Substitutions in a minibinder against an ABC transporter ATP-binding protein

Our target was an ABC transporter ATP-binding protein from an Erysipelotrichia bacterium, or possibly one domain of it. The site spanned helices, strands and loops, mixing aromatic and aliphatic side chains with charges of both signs.

The target sequence: MIRLDKVVKKYKVDDKDLLALNYIDLTLEESCFVAIVGVSGCGKSTLLNVIAGYDDIDYGHYYFNNKSVKKFSKEEKLNLIKSIGVVFQDFNLLDYLTVKENILLASRYMNSRKDLLKVANKLDILDILNKYPSQLSGGQKQRVAIARCLITNKKIILADEPTGSLDVENSMKIMEIFKKLNAEGISIVIVTHDEDIASRCKKIIRMENGRVVN

The starting minibinder, 74 residues long: SRERKDIIELEKEIIKRGYVSDEDKEKLQKIKDQMENENVKLLLDVIINDPEEAMEYVVLGLDIVQYLYRLMNQ

Folding the sequences together gives this model.
Amino acid sequence: MIRLDKVVKKYKVDDKDLLALNYIDLTLEESCFVAIVGVSGCGKSTLLNVIAGYDDIDYGHYYFNNKSVKKFSKEEKLNLIKSIGVVFQDFNLLDYLTVKENILLASRYMNSRKDLLKVANKLDILDILNKYPSQLSGGQKQRVAIARCLITNKKIILADEPTGSLDVENSMKIMEIFKKLNAEGISIVIVTHDEDIASRCKKIIRMENGRVVN
Amino acid sequence: SRERKDIIELEKEIIKRGYVSDEDKEKLQKIKDQMENENVKLLLDVIINDPEEAMEYVVLGLDIVQYLYRLMNQ
Repeated sequence: MIRLDKVVKKYKVDDKDLLALNYIDLTLEESCFVAIVGVSGCGKSTLLNVIAGYDDIDYGHYYFNNKSVKKFSKEEKLNLIKSIGVVFQDFNLLDYLTVKENILLASRYMNSRKDLLKVANKLDILDILNKYPSQLSGGQKQRVAIARCLITNKKIILADEPTGSLDVENSMKIMEIFKKLNAEGISIVIVTHDEDIASRCKKIIRMENGRVVN
Repeated sequence: SRERKDIIELEKEIIKRGYVSDEDKEKLQKIKDQMENENVKLLLDVIINDPEEAMEYVVLGLDIVQYLYRLMNQ
């Protein structure tokens, strides 16, 4: 469970402070399936960075599983970061590695891992395991990126514009995968500007000018 | 921006090689000293100082650094 209480995040732009997050109140329950919707520059990526533990807040409170992140040890902070899977619009695959090598790279240095073949079958990528990223469609690349999260047993997936580089058919396939993973108990949070994608989530949270709006 | 690209390229090289060398640690320390993000510094600190966990954090750090410093136009 993730809870933000009056969270502020500032960035300096041309010697002025910009409130990228402006007193954000937000709760993400276990097994949630949430869309965070807003236009470019509204703060959605900043919010995702804070939740993922990539960036610190300037004011307010962030609670991860009912403990304030401010009180985390270095080890606890690293464990938070490791516990959250992030799916990127640009896939972040290593072009010099096969699909199989990309997926297993994340698992071979981690504490937990799932059966590669079961994950690959679930994501319909069994037949491409020996291919390289340059041989894949965008939809196939995104399924490989999701496989990296699954092979390391992530319970929370944050997806930043996960269908932004995909055609409609492949976008819908990715959303069906997220729905299936959510039904299995994985928390899914999708950051997007696309209203059709957002409408496929269980809850929609709207952002404007660094604020949550209803 | 140049620091972000340097981290990304170095971590990719480390992944290809399969281990963190003493030369890598020196380069990472120099980058860490210039880094403002305390969470990225924390990841770099593990890579530099904990040989048993170093490669796990190189893999994790590559994803994080690429995401944090992605271009606005993407």

All structures and outcomes here were computed, with a prediction rather than an assay deciding each verdict. Each mutant was made from the best design so far, the incumbent, and compared with it.

1. We began with Gln74Lys, at the binder's C-terminus, where the glutamine had no lasting contact with the target. Following this substitution, the complex showed essentially unchanged predicted binding, and the starting design remained the incumbent. The lysine only grazed target Ser45, while binder Tyr67 lost contact with target Asn49. A charge on so peripheral a residue probably had little to work with.

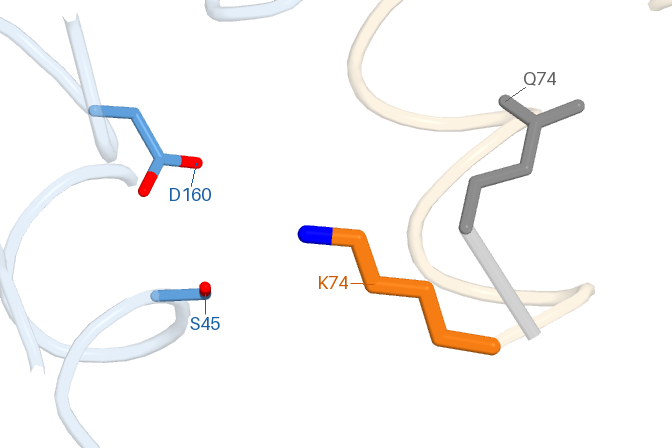
Gln74Lys near target Ser45 and Asp160, with the old binder laid onto the new pose, the old side chain gray, the new one orange and target residues blue. Throughout, dashed lines are the polar contacts of just the one model drawn; the description keeps to bonds found in a majority of the models.

2. Leu42Tyr changed a helix 3 leucine that rested against target Lys74, Lys77 and Leu78. Versus the incumbent, this mutant was predicted to bind worse and was set aside. The tyrosine kept Lys74 and Leu78 but lost Lys77, and among other shifts, binder Asn39 stopped packing against target Tyr54. Lysine stems and a leucine offer an aliphatic surface, which may have suited leucine better than a broad, rigid ring.

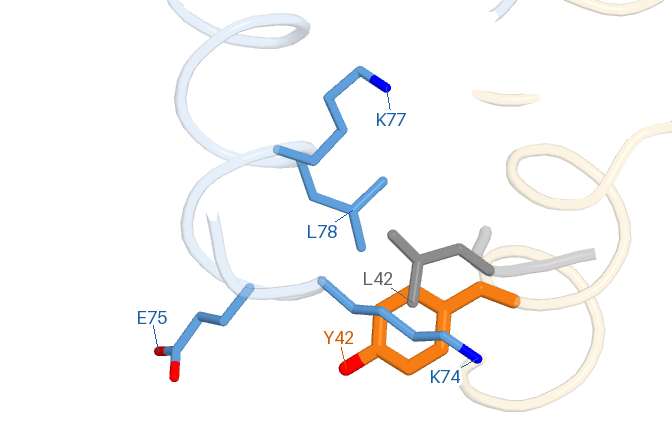
Leu42Tyr with target Lys74, Glu75, Lys77 and Leu78.

3. Arg70Tyr, in helix 4, replaced an arginine that formed a salt bridge with target Asp160. The predicted effect was favorable for binding, and this mutant became the incumbent. The tyrosine lay against the target loop of Phe88, Gln89 and Asp90. Binder Tyr67 gained target Val86 and lost Asn49, while binder Asp63 left target Phe88. Ring packing along that loop was apparently worth more than the salt bridge.

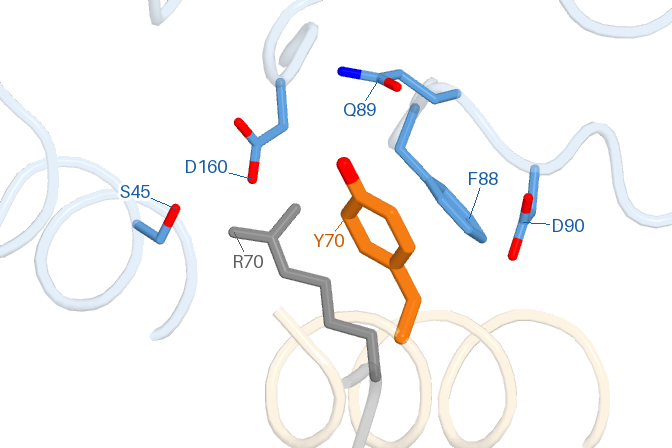
Arg70Tyr with target Ser45, Phe88, Gln89, Asp90 and Asp160.

4. One helical turn back came Tyr67Arg. This tyrosine touched target Tyr54, Val86, Phe88 and Asp160, and hydrogen-bonded to the aspartate. Following the substitution, the modelled complex showed impaired binding, so the tyrosine stayed. Arginine kept Tyr54 and Phe88, formed a salt bridge with Asp160 and hydrogen-bonded to target Asn49, but lost Val86. Binder Asn37 also lost its hydrogen bond to target Asp55. The new polar bonds probably could not make up for a ring in this partly hydrophobic spot.

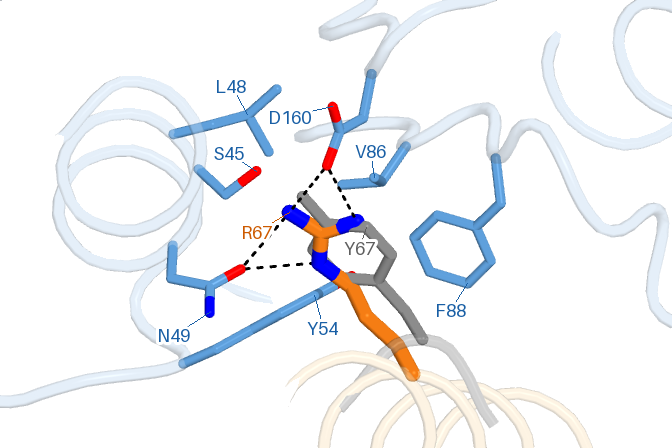
Tyr67Arg with target Ser45, Leu48, Asn49, Tyr54, Val86, Phe88 and Asp160.

5. Leu42Glu put an acid in place of the helix 3 leucine lying against target Lys74, Lys77 and Leu78. Compared with the incumbent, it was expected to bind worse, and it was dropped. The glutamate touched only Lys74 and formed no salt bridge with either lysine. This suggested that the lysines offered this position their hydrocarbon stems more than their charged tips.

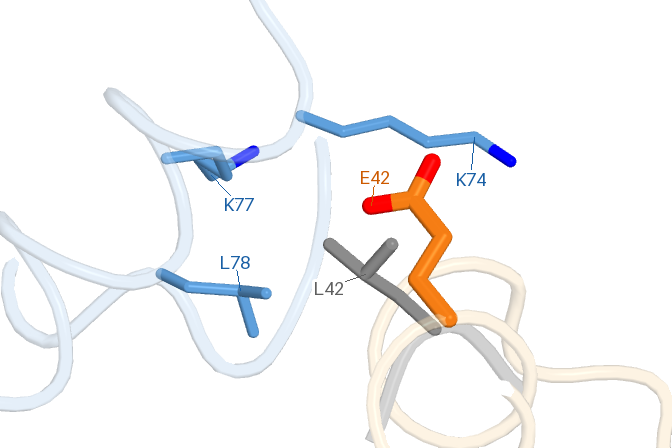
Leu42Glu with target Lys74, Lys77 and Leu78.

6. Val59Ile enlarged a helix 4 valine that sat against target Leu105 and Tyr109. The computed effect was neutral for binding, and the incumbent stood. Isoleucine met the same partners, although binder Ile15 lost touch with target Leu94. The patch seemed to have room for an extra carbon without rewarding it.

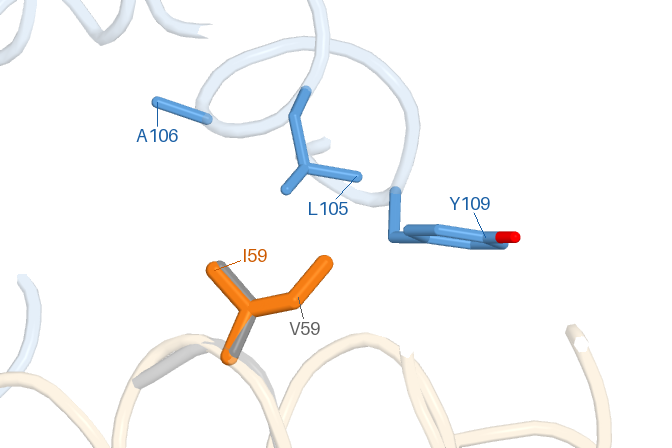
Val59Ile with target Leu105, Ala106 and Tyr109.

7. Glu56Tyr changed a helix 4 glutamate that formed a salt bridge with target Lys82 and leaned on target Tyr109 and Met110. After this substitution, predicted binding was impaired, and the glutamate was retained. The tyrosine touched Lys82 and Met110, but the salt bridge and the Tyr109 contact were gone. Binder Tyr67 and Tyr70 lost some packing too. Removing the charge that paired with Lys82 was a likely cause.

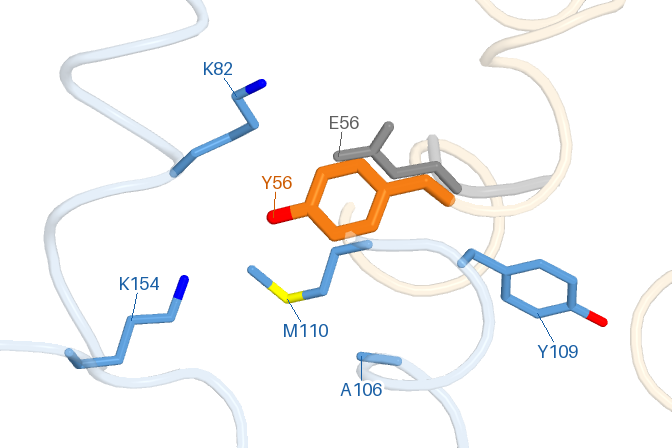
Glu56Tyr with target Lys82, Ala106, Tyr109, Met110 and Lys154.

8. Leu68Phe replaced a helix 4 leucine in contact with target Tyr54. Versus the incumbent, it was predicted to bind about equally well and was not carried forward. Phenylalanine kept Tyr54 and reached target Asn49. Binder helix 1 meanwhile traded contacts around target Leu94 and Tyr96, and binder Arg4 gained a salt bridge with target Asp90. The gains and losses may have cancelled.

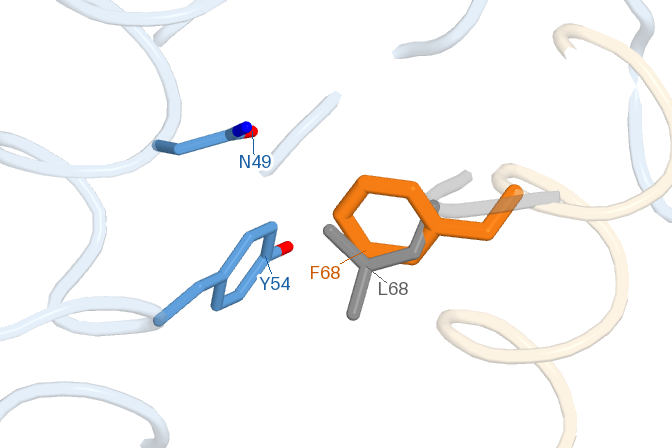
Leu68Phe with target Asn49 and Tyr54.

9. Leu71Val shortened a side chain near the end of helix 4 that touched target Ser45. The modelled effect on binding was neutral, leaving the incumbent in place. Valine still reached Ser45, and no other contact changed, so the smaller side chain apparently did the same job.

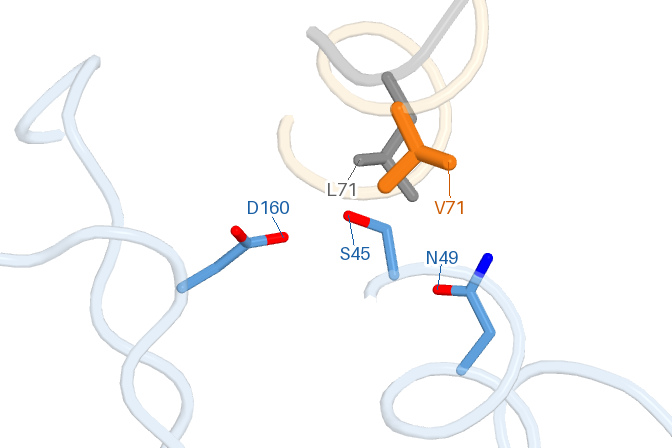
Leu71Val with target Ser45, Asn49 and Asp160.

10. Glu56Thr took us back to the helix 4 glutamate paired with target Lys82 and resting on target Tyr109 and Met110. Following this substitution, the complex showed weaker predicted binding, and the mutant was discarded. Threonine kept both packing partners and added a hydrogen bond to the Tyr109 backbone, yet lost the salt bridge. Two quite different uncharged residues had now fallen short here, pointing to the charge as the important feature.

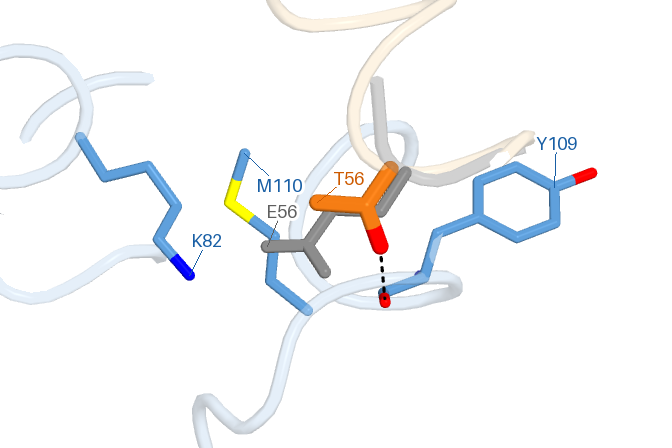
Glu56Thr with target Lys82, Tyr109 and Met110.

11. Glu53Lys reversed the charge of a helix 4 residue that made no persistent contact with the target. Against the incumbent, it was predicted to bind better, and it was carried forward alongside Arg70Tyr. The lysine had no regular partner on the target either, so the contacts did not explain the gain. Longer-range electrostatics or an effect on the binder's own fold remained possibilities.

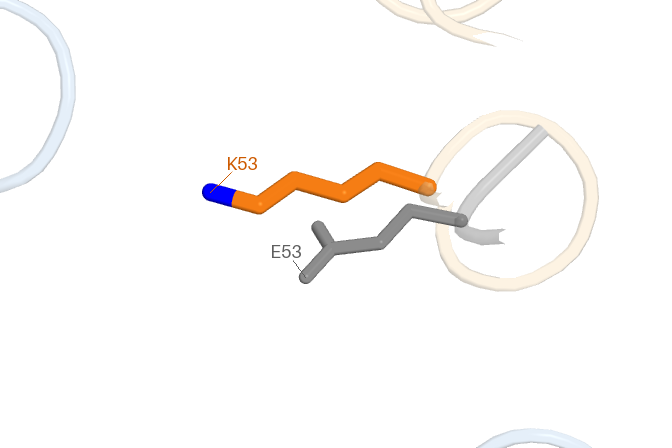
Glu53Lys, with no target residue close enough to be drawn.

12. Leu42Lys placed a positive charge in helix 3, where the leucine now only brushed target Lys74, Lys77 and Leu78. The predicted effect was strongly unfavorable for binding, and the incumbent was kept. The mutant could not be placed reliably on the target, so its contacts were unknown. Repulsion from the target's lysines may have added to the loss of leucine's aliphatic fit, which neither tyrosine nor glutamate had matched.

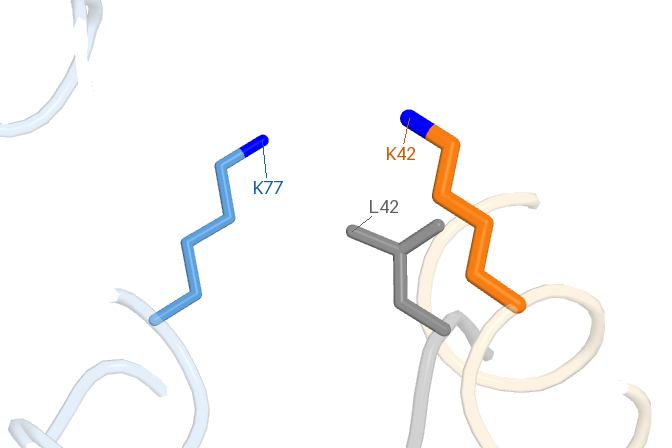
Leu42Lys with target Lys77.

13. Val46Arg, a turn further along helix 3, replaced a valine in light contact with target Leu78. Following this substitution, computed binding was impaired, so the valine stayed. Arginine packed against Leu78 and formed a salt bridge with target Glu75, while binder Tyr70 lost its hydrogen bond to target Gln89. That loss may have mattered, but other contacts were gained, and the cause remained unclear.

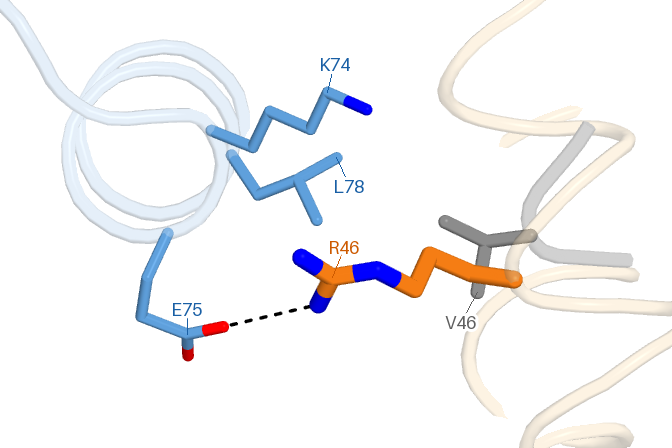
Val46Arg with target Lys74, Glu75 and Leu78.

14. Ile64Val trimmed a helix 4 isoleucine that lay against target Tyr54. Versus the incumbent, it was expected to bind about as well, and it was not adopted. Valine maintained the Tyr54 contact, suggesting that either branched hydrophobic side chain could cover this part of the ring.

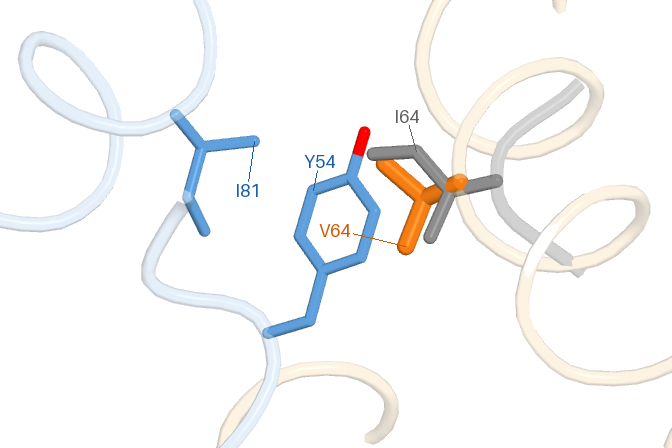
Ile64Val with target Tyr54 and Ile81.

15. Ile8Val made the same trim in helix 1, where the isoleucine just reached target Leu94. The computed effect was unfavorable for binding, and the isoleucine was retained. Valine had no lasting target contact, although binder Lys12 gained a backbone hydrogen bond with target Tyr96 and binder Glu56 gained packing with target Met110. Lost reach was a plausible reason, but so faint a contact made it a tentative one.

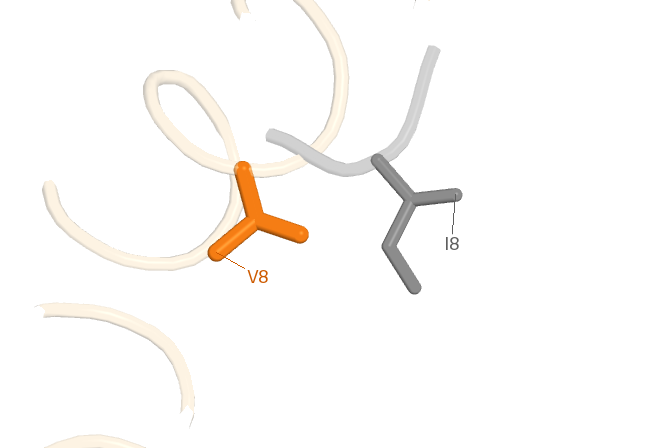
Ile8Val, with the old binder laid onto the new pose and no target residue close enough to be drawn.

16. Glu11Lys reversed the charge of a helix 1 glutamate resting on target Leu94. With this substitution, the complex showed about the same predicted binding, and the incumbent stood. Lysine also rested on Leu94, while binder Tyr67 lost target Val86 and binder Tyr70 lost target Phe88. The Leu94 contact probably relied on the side chain's hydrocarbon stem, which both residues could supply.

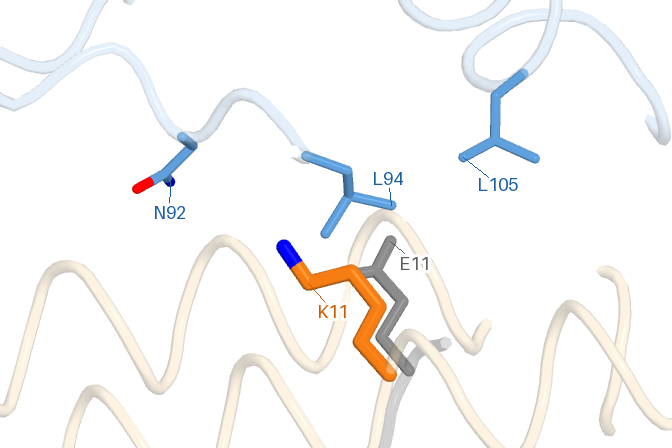
Glu11Lys with target Asn92, Leu94 and Leu105.

The best design overall therefore carried Glu53Lys/Arg70Tyr. It was predicted to bind far better than the starting design, and its interface was modelled with confidence.

Its sequence: SRERKDIIELEKEIIKRGYVSDEDKEKLQKIKDQMENENVKLLLDVIINDPEKAMEYVVLGLDIVQYLYYLMNQ

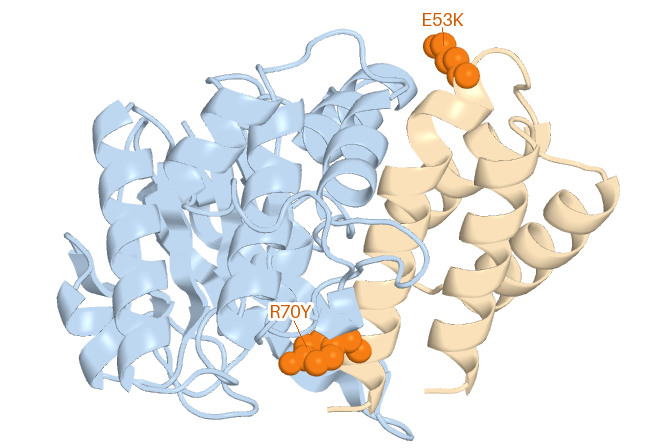
The whole final complex, with the target pale blue, the binder pale orange and the side chains of Glu53Lys/Arg70Tyr as orange spheres.

So what did this target want from a binder? The predictions favored an interface built on binder helix 4, with tyrosines at positions 67 and 70. In the final model, Tyr67 sat among target Leu48, Tyr54, Val86 and Phe88 and hydrogen-bonded to target Asp160, while Tyr70 covered the target loop from Phe88 to Asp90 and hydrogen-bonded to Gln89. Earlier in the helix, they favored an acid at binder position 56, facing target Lys82, and lysine over glutamate at position 53, for reasons the contacts did not reveal. Binder Asp63 paired with target Arg148, and binder Asn37 and Asn39 hydrogen-bonded to the target loop from Gly53 to Asp56, though these positions were never varied.

At the edges, the predictions favored keeping the binder's aliphatic Leu42, Val46 and Ile8. They tolerated modest hydrophobic exchanges at binder positions 59, 64, 68 and 71, and lysine at 11 or 74, without rewarding them. They argued against arginine at 46, 67 or 70, even though it formed a salt bridge in each case, and against removing the charge at 56 or shortening the side chain at 8. At position 42, they disfavored tyrosine, glutamate and, most strongly, lysine.